An arginine on a surface loop marked one edge of the binding site on this hydroxyisourate hydrolase from Sordariomycetes. Nearby lay nonpolar loop residues and a strand carrying acidic side chains. A 91-residue minibinder faced them with its β-sheet. All structures and binding effects described here were computed, not measured.

Target sequence: MASPTKAPITCHILDTTVGAPARNVRVRLQLTSDNTTTTSAPQPSNAAAANKHPSGLPIVFESSTDDDGRVRTWLPYSSPDTPGEVPVYSLEDVLGDIKGPSRWTLRFDTGDYFAAQGKETFFPEVTVVFEVREGQHYHVPLLLAPFSYSTYRGS

Starting binder: QFLEYYETGNFVRGILESGKRFRMVVEPVLDKDGKVILEVVVRVNDSLKKVTLDVDAEELSFEFDGDTFTFPDEMSKKQKERAEEFKKENQ

A model of the two together, with the target as the first chain:
Amino acid sequence: MASPTKAPITCHILDTTVGAPARNVRVRLQLTSDNTTTTSAPQPSNAAAANKHPSGLPIVFESSTDDDGRVRTWLPYSSPDTPGEVPVYSLEDVLGDIKGPSRWTLRFDTGDYFAAQGKETFFPEVTVVFEVREGQHYHVPLLLAPFSYSTYRGS
Amino acid sequence: QFLEYYETGNFVRGILESGKRFRMVVEPVLDKDGKVILEVVVRVNDSLKKVTLDVDAEELSFEFDGDTFTFPDEMSKKQKERAEEFKKENQ
């Protein structure tokens, strides 16, 4: 039985040049480290299993911002060129299997967003790396303009 | 409308009648007015779209990438039940 859930990692994009949500921005979320390569904990060299699905593929999710500029629902990512089996996992399951802190990367396709408006940008993409700890929810706002951005941990 | 499909929790994968593979996630959410709707994130090849569906519609369907996604009766029933359960939890 699926329960109603709040995604443990969400993000929000405000286009500051127009003071409005940035809609239809593609976003990827990737597990890039389970903190075994960070300052928080010692680890053996084979901890890469926590960074990958059992199939050996990277753990990546994808989504797109809604009319409010928000991502609340994550789809397990697979390359269009990947034959055969599609990874089946949820963000909650992946996070539940991680012991201790982990490092995650958000990638925002900001270049395509501005190109669709006929605008130039300095940022073909924006990448935000952040640490996730057990039992917490994370919200990552992005204040976006063609030639600047800022981010912080929201609530 | 699907030639075949498989569900794991909220995740659905399958093959459209066109022969294209698809993957999607369906979640009940609240819209800006507090109404319960279904949010779908769907991927076909390199194309990805977020779609919202009215849970009260007789047929749950949407268009994407030149294909029509019509939820089979069994899937529609499950998603409407999930939405009703979600509605009760958020009243």

Each design was made from the best one so far, the baseline, and compared with it.

The first design, R23L/V41A, changed two binder strands. R23 had hydrogen-bonded to target S78 and touched V86, while V41 had rested on target T73 and L75. Predicted affinity fell sharply, and no reliable pose emerged. Either the lost polar group or the smaller side chain could have been responsible.

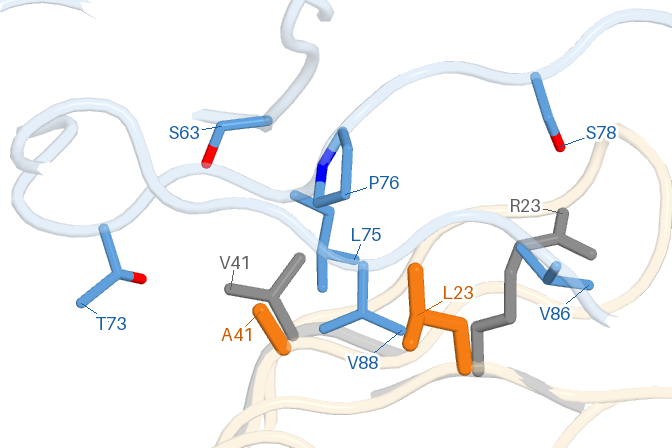
R23L/V41A near target T73, L75, S78 and V86, with old side chains gray, new ones orange and target residues blue. The close-ups each come from a single predicted structure, whose polar contacts are dashed; a bond that most other predictions lack is treated as absent in the text.

V41W/E85D enlarged the same valine and shortened a helix glutamate that had grazed target M1. The calculation strongly disfavored the pair and could not place the binder confidently. Tryptophan may have been too bulky, although it was not tested alone.

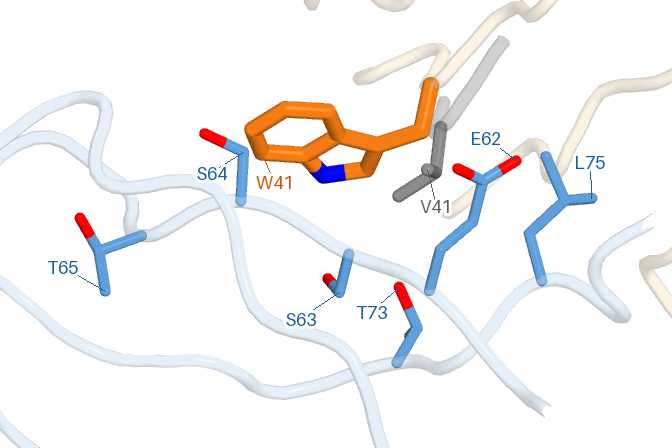
V41W beside target S63, T73 and L75.

K49G removed a strand lysine with no consistent target contact. Predicted binding was stronger, and this became the baseline. G49 only brushed target S64, while binder R23 traded its hydrogen bond to target S78 for a salt bridge with E62. Glycine may have let the sheet settle differently.

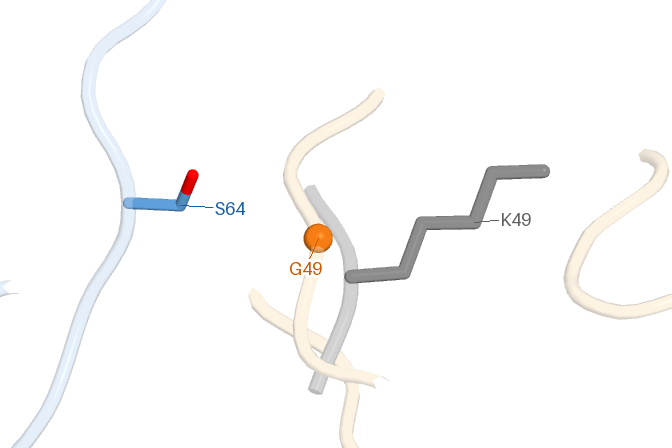
K49G near target S64.

In R23S/L30K, the arginine had paired with target E62, touched L75 and hydrogen-bonded to the P76 backbone; binder L30 had made a backbone hydrogen bond to target R72. Predicted affinity was essentially unchanged. Serine barely reached the target, but K30 kept the backbone bond, which needs no particular side chain. Binder R21 newly touched target P83, perhaps compensating.

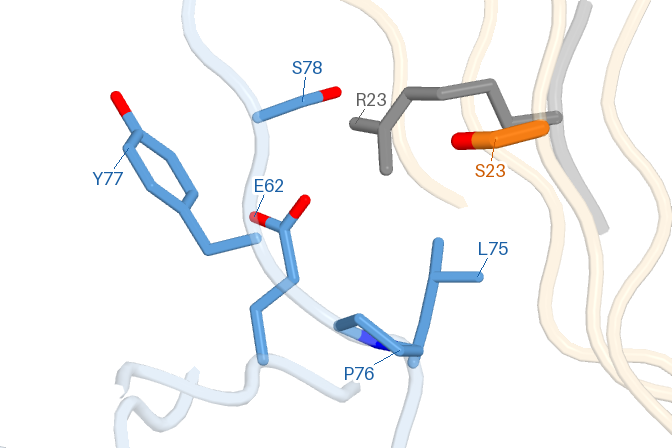
R23S near target E62, L75, P76 and S78.

R13L/R43V replaced two strand arginines. R13 had lacked a steady partner, whereas R43 had formed a salt bridge with target E62. The pair was predicted to diminish binding. L13 reached target V86 and V43 reached L75, but these nonpolar contacts apparently did not repay the lost charge pair.

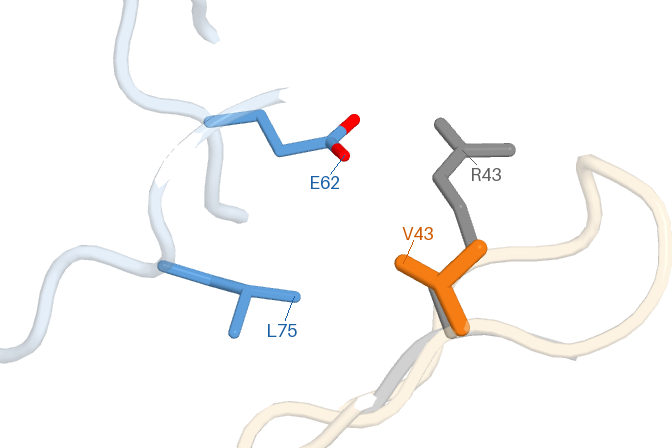
R43V near target E62 and L75.

V29Y put an aromatic ring where a strand valine had leaned on target R72. Predicted affinity rose, and the mutation joined K49G in the baseline. Tyrosine kept the contact and hydrogen-bonded to the R72 backbone, while binder L30 lost its own bond there. Binder K50 also gained a salt bridge with target D66, so the benefit may have been partly indirect.

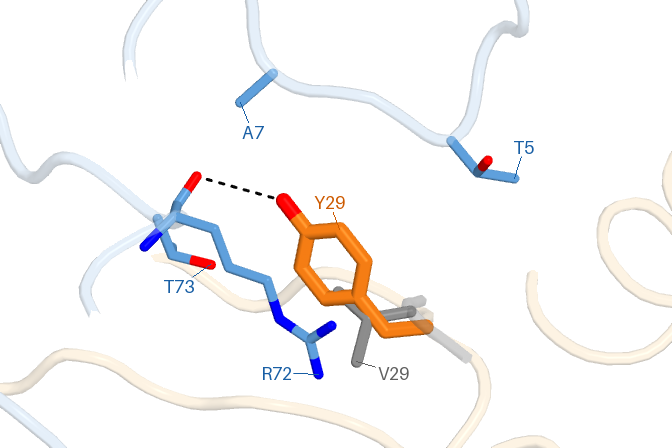
V29Y beside target R72 and T73.

E39Q/L48G came next. E39, though close to the like charge of target D66, had formed a salt bridge with R72 and a hydrogen bond with T73. L48 had lain against target R26, E62 and S63. Predicted binding was much weaker, with no dependable pose. A charge and a packing side chain had vanished together, so their effects could not be separated.

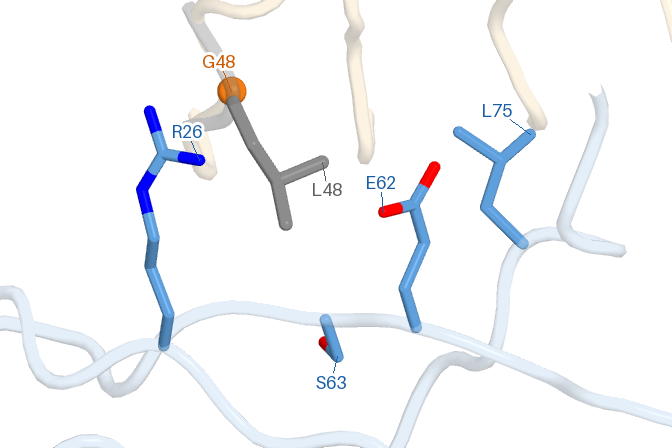
L48G laid onto the earlier pose, near target R26, E62 and S63.

L30F altered a strand leucine that now only skimmed target R72. The calculation favored neither version. Phenylalanine made equally little contact, suggesting that this side chain lay outside the interface.

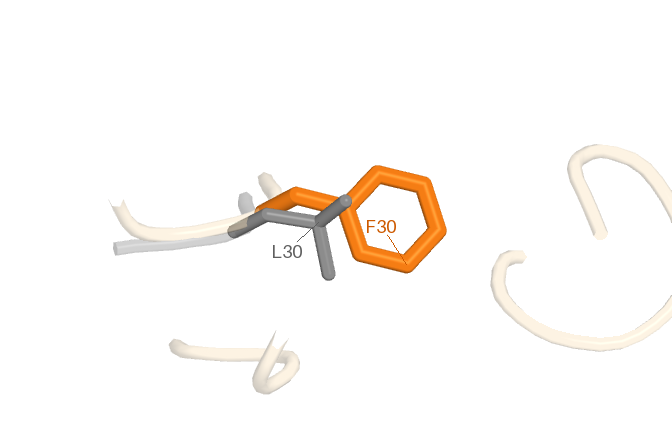
L30F, with no target residue close enough to draw.

V41M/N90E lengthened the valine over target T73 and L75 and charged a helix asparagine that had grazed target S3. Predicted affinity decreased greatly. M41 touched target S63 and L75 but left T73, and E90 remained peripheral. Binder Y29 lost its hydrogen bond to target R72. Methionine may have fitted poorly, though the second mutation left this uncertain.

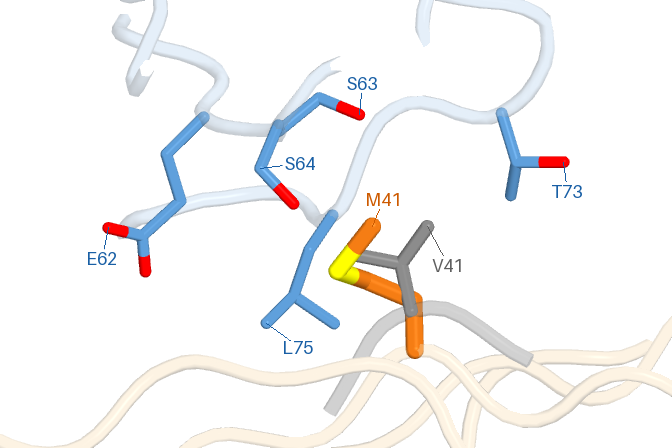
V41M among target S63, T73 and L75.

R23K kept the charge of an arginine that had hydrogen-bonded to the target's P76 backbone and touched S78 and V86. It was disfavored by the calculation. Lysine retained the backbone bond and engaged target E62, L75 and S78, but left V86. These contacts did not explain the decline, especially as serine had been tolerated in R23S/L30K.

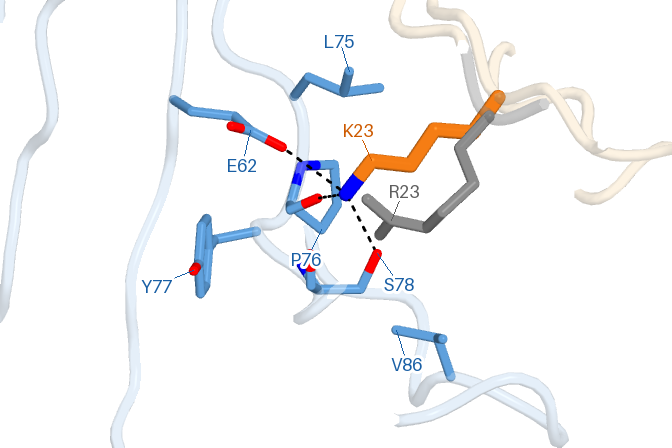
R23K near target E62, L75, P76, S78 and V86.

E39R reversed the charge that had paired with target R72, beside T73 and D66. Predicted affinity fell steeply, and the pose became unreliable. Repulsion from R72, or the extra bulk, probably outweighed any attraction to D66.

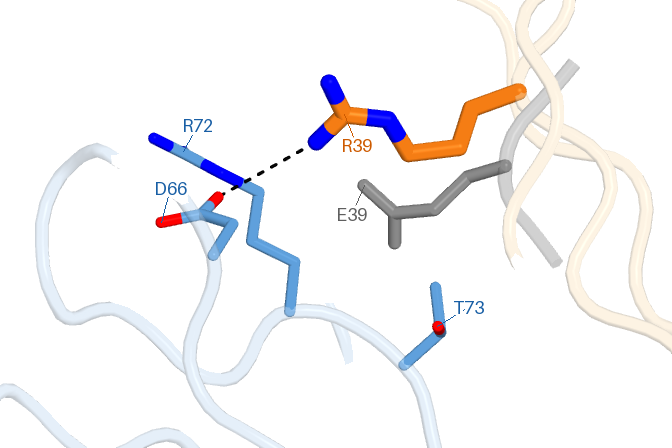
E39R near target D66, R72 and T73.

L48I/K50A changed two residues on one strand. L48 had covered target R26, E62 and S63; K50 had paired with target D66 and hydrogen-bonded to the R70 backbone. The combination was predicted to boost binding, and both mutations entered the baseline. I48 kept the leucine's partners, and A50 still touched D66. Binder F11 shifted from target L75 toward Y89 and S90, while binder E39 lost its salt bridge with target R72. Improved packing may have outweighed the lost charge pairs, but neither mutation could be credited alone.

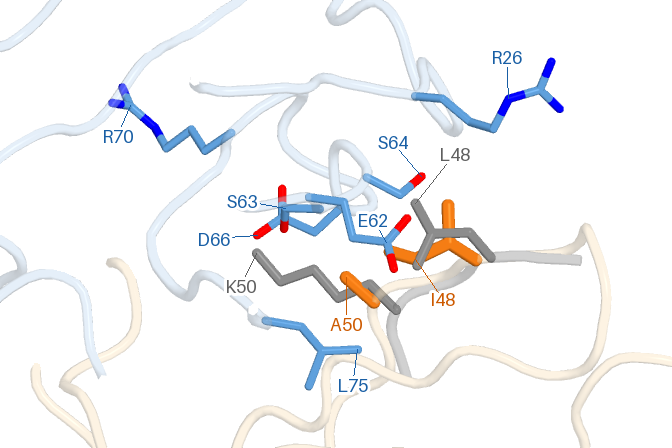
L48I/K50A facing target R26, E62, S63, D66 and R70.

Y29V/L30F replaced the tyrosine resting on target R72 and its neighbor, by now without steady contact. Predicted binding stayed about the same. V29 still touched R72, F30 made a backbone hydrogen bond to it, and binder E39 regained its salt bridge, possibly offsetting the missing ring.

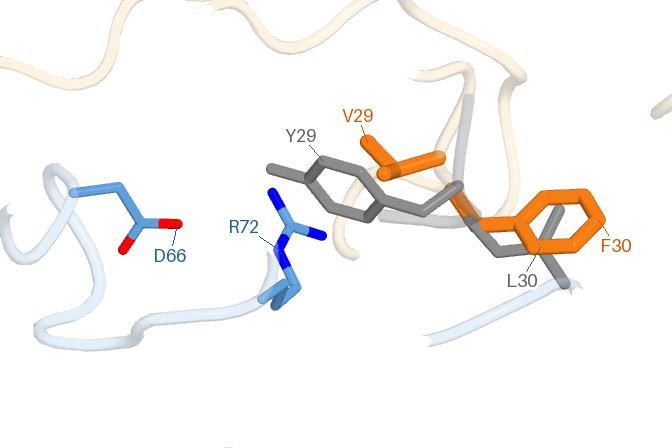
Y29V/L30F near target D66 and R72.

E27P placed proline in a strand where glutamate had lain against target T73. The calculation disfavored it heavily. Proline still touched T73, but the pose shifted and binder V25 lost contact with that threonine. Lacking an amide hydrogen and restricting the backbone, proline probably distorted the strand.

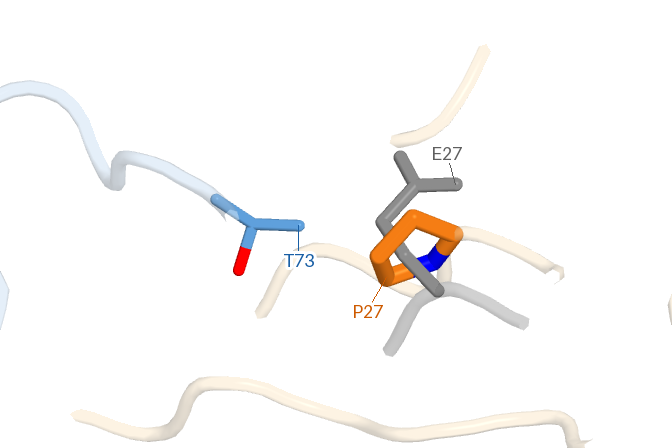
E27P beside target T73.

Y29V alone again removed the ring from target R72. Predicted affinity held steady. Valine kept the contact, while binder L30 and E39 recovered their bonds to R72. Tyrosine's earlier advantage thus seemed to depend on the surrounding sequence.

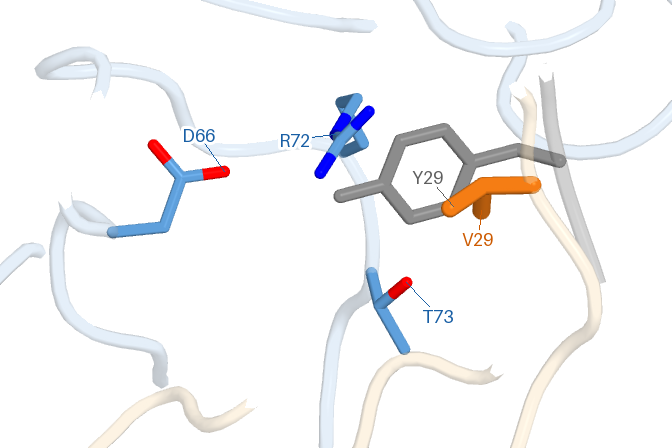
Y29V near target D66, R72 and T73.

E39D shortened the acid that had hydrogen-bonded to target T73 near D66. Predicted binding changed little. Aspartate preserved both the bond and the charge, which likely explained the tolerance.

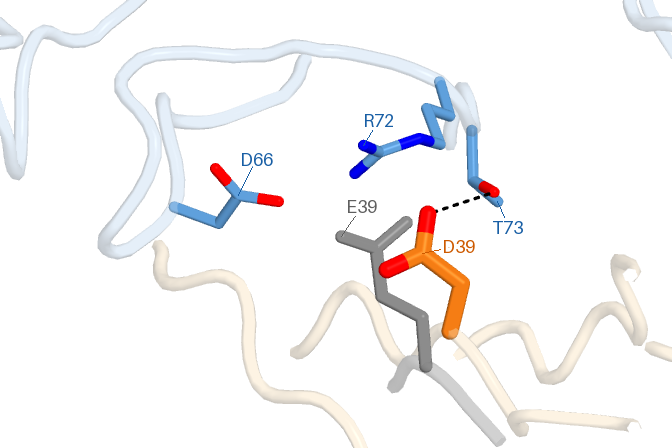
E39D near target D66, R72 and T73.

F11L trimmed a strand phenylalanine that had spanned target P76, V88, Y89 and S90. The calculation showed no clear preference. Leucine kept P76 and V88, perhaps the contacts that mattered most. Binder E39 meanwhile exchanged its hydrogen bond to target T73 for a salt bridge with R72.

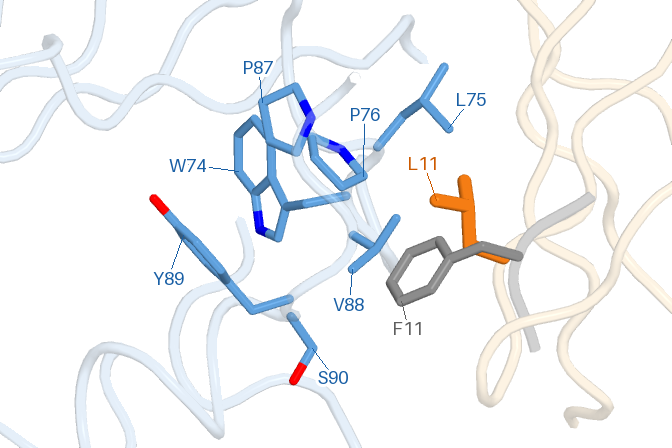
F11L near target P76, V88, Y89 and S90.

The best design was therefore V29Y/L48I/K49G/K50A. It had a confidently modelled interface and much stronger predicted binding than the starting binder.

Final binder: QFLEYYETGNFVRGILESGKRFRMVVEPYLDKDGKVILEVVVRVNDSIGAVTLDVDAEELSFEFDGDTFTFPDEMSKKQKERAEEFKKENQ

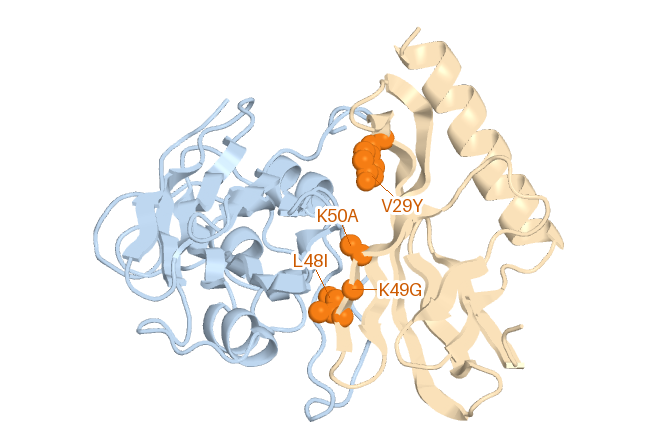
The final complex, with the target pale blue, the binder pale orange and side chains differing from the start as orange spheres.

Overall, the predictions favored an intact binder sheet with moderately sized nonpolar side chains: valines at 25 and 41 over target T73 and its neighbors, isoleucine or leucine at 48 against target R26, E62 and S63, and phenylalanine or leucine at 11 on target P76 and V88. Near target R72, they favored tyrosine or valine at binder position 29 and an acid at 39. Binder arginines at 23 and 43 complemented target E62, although serine at 23 was tolerated in one pairing. Glycine was preferred to lysine at binder position 49, and alanine at 50 did well alongside I48.

The calculations argued against proline at binder position 27, arginine at 39 and lysine at 23. Replacing V41, exchanging R43 for valine and stripping the side chain from position 48 also looked unfavorable, but these were tested only together with other mutations.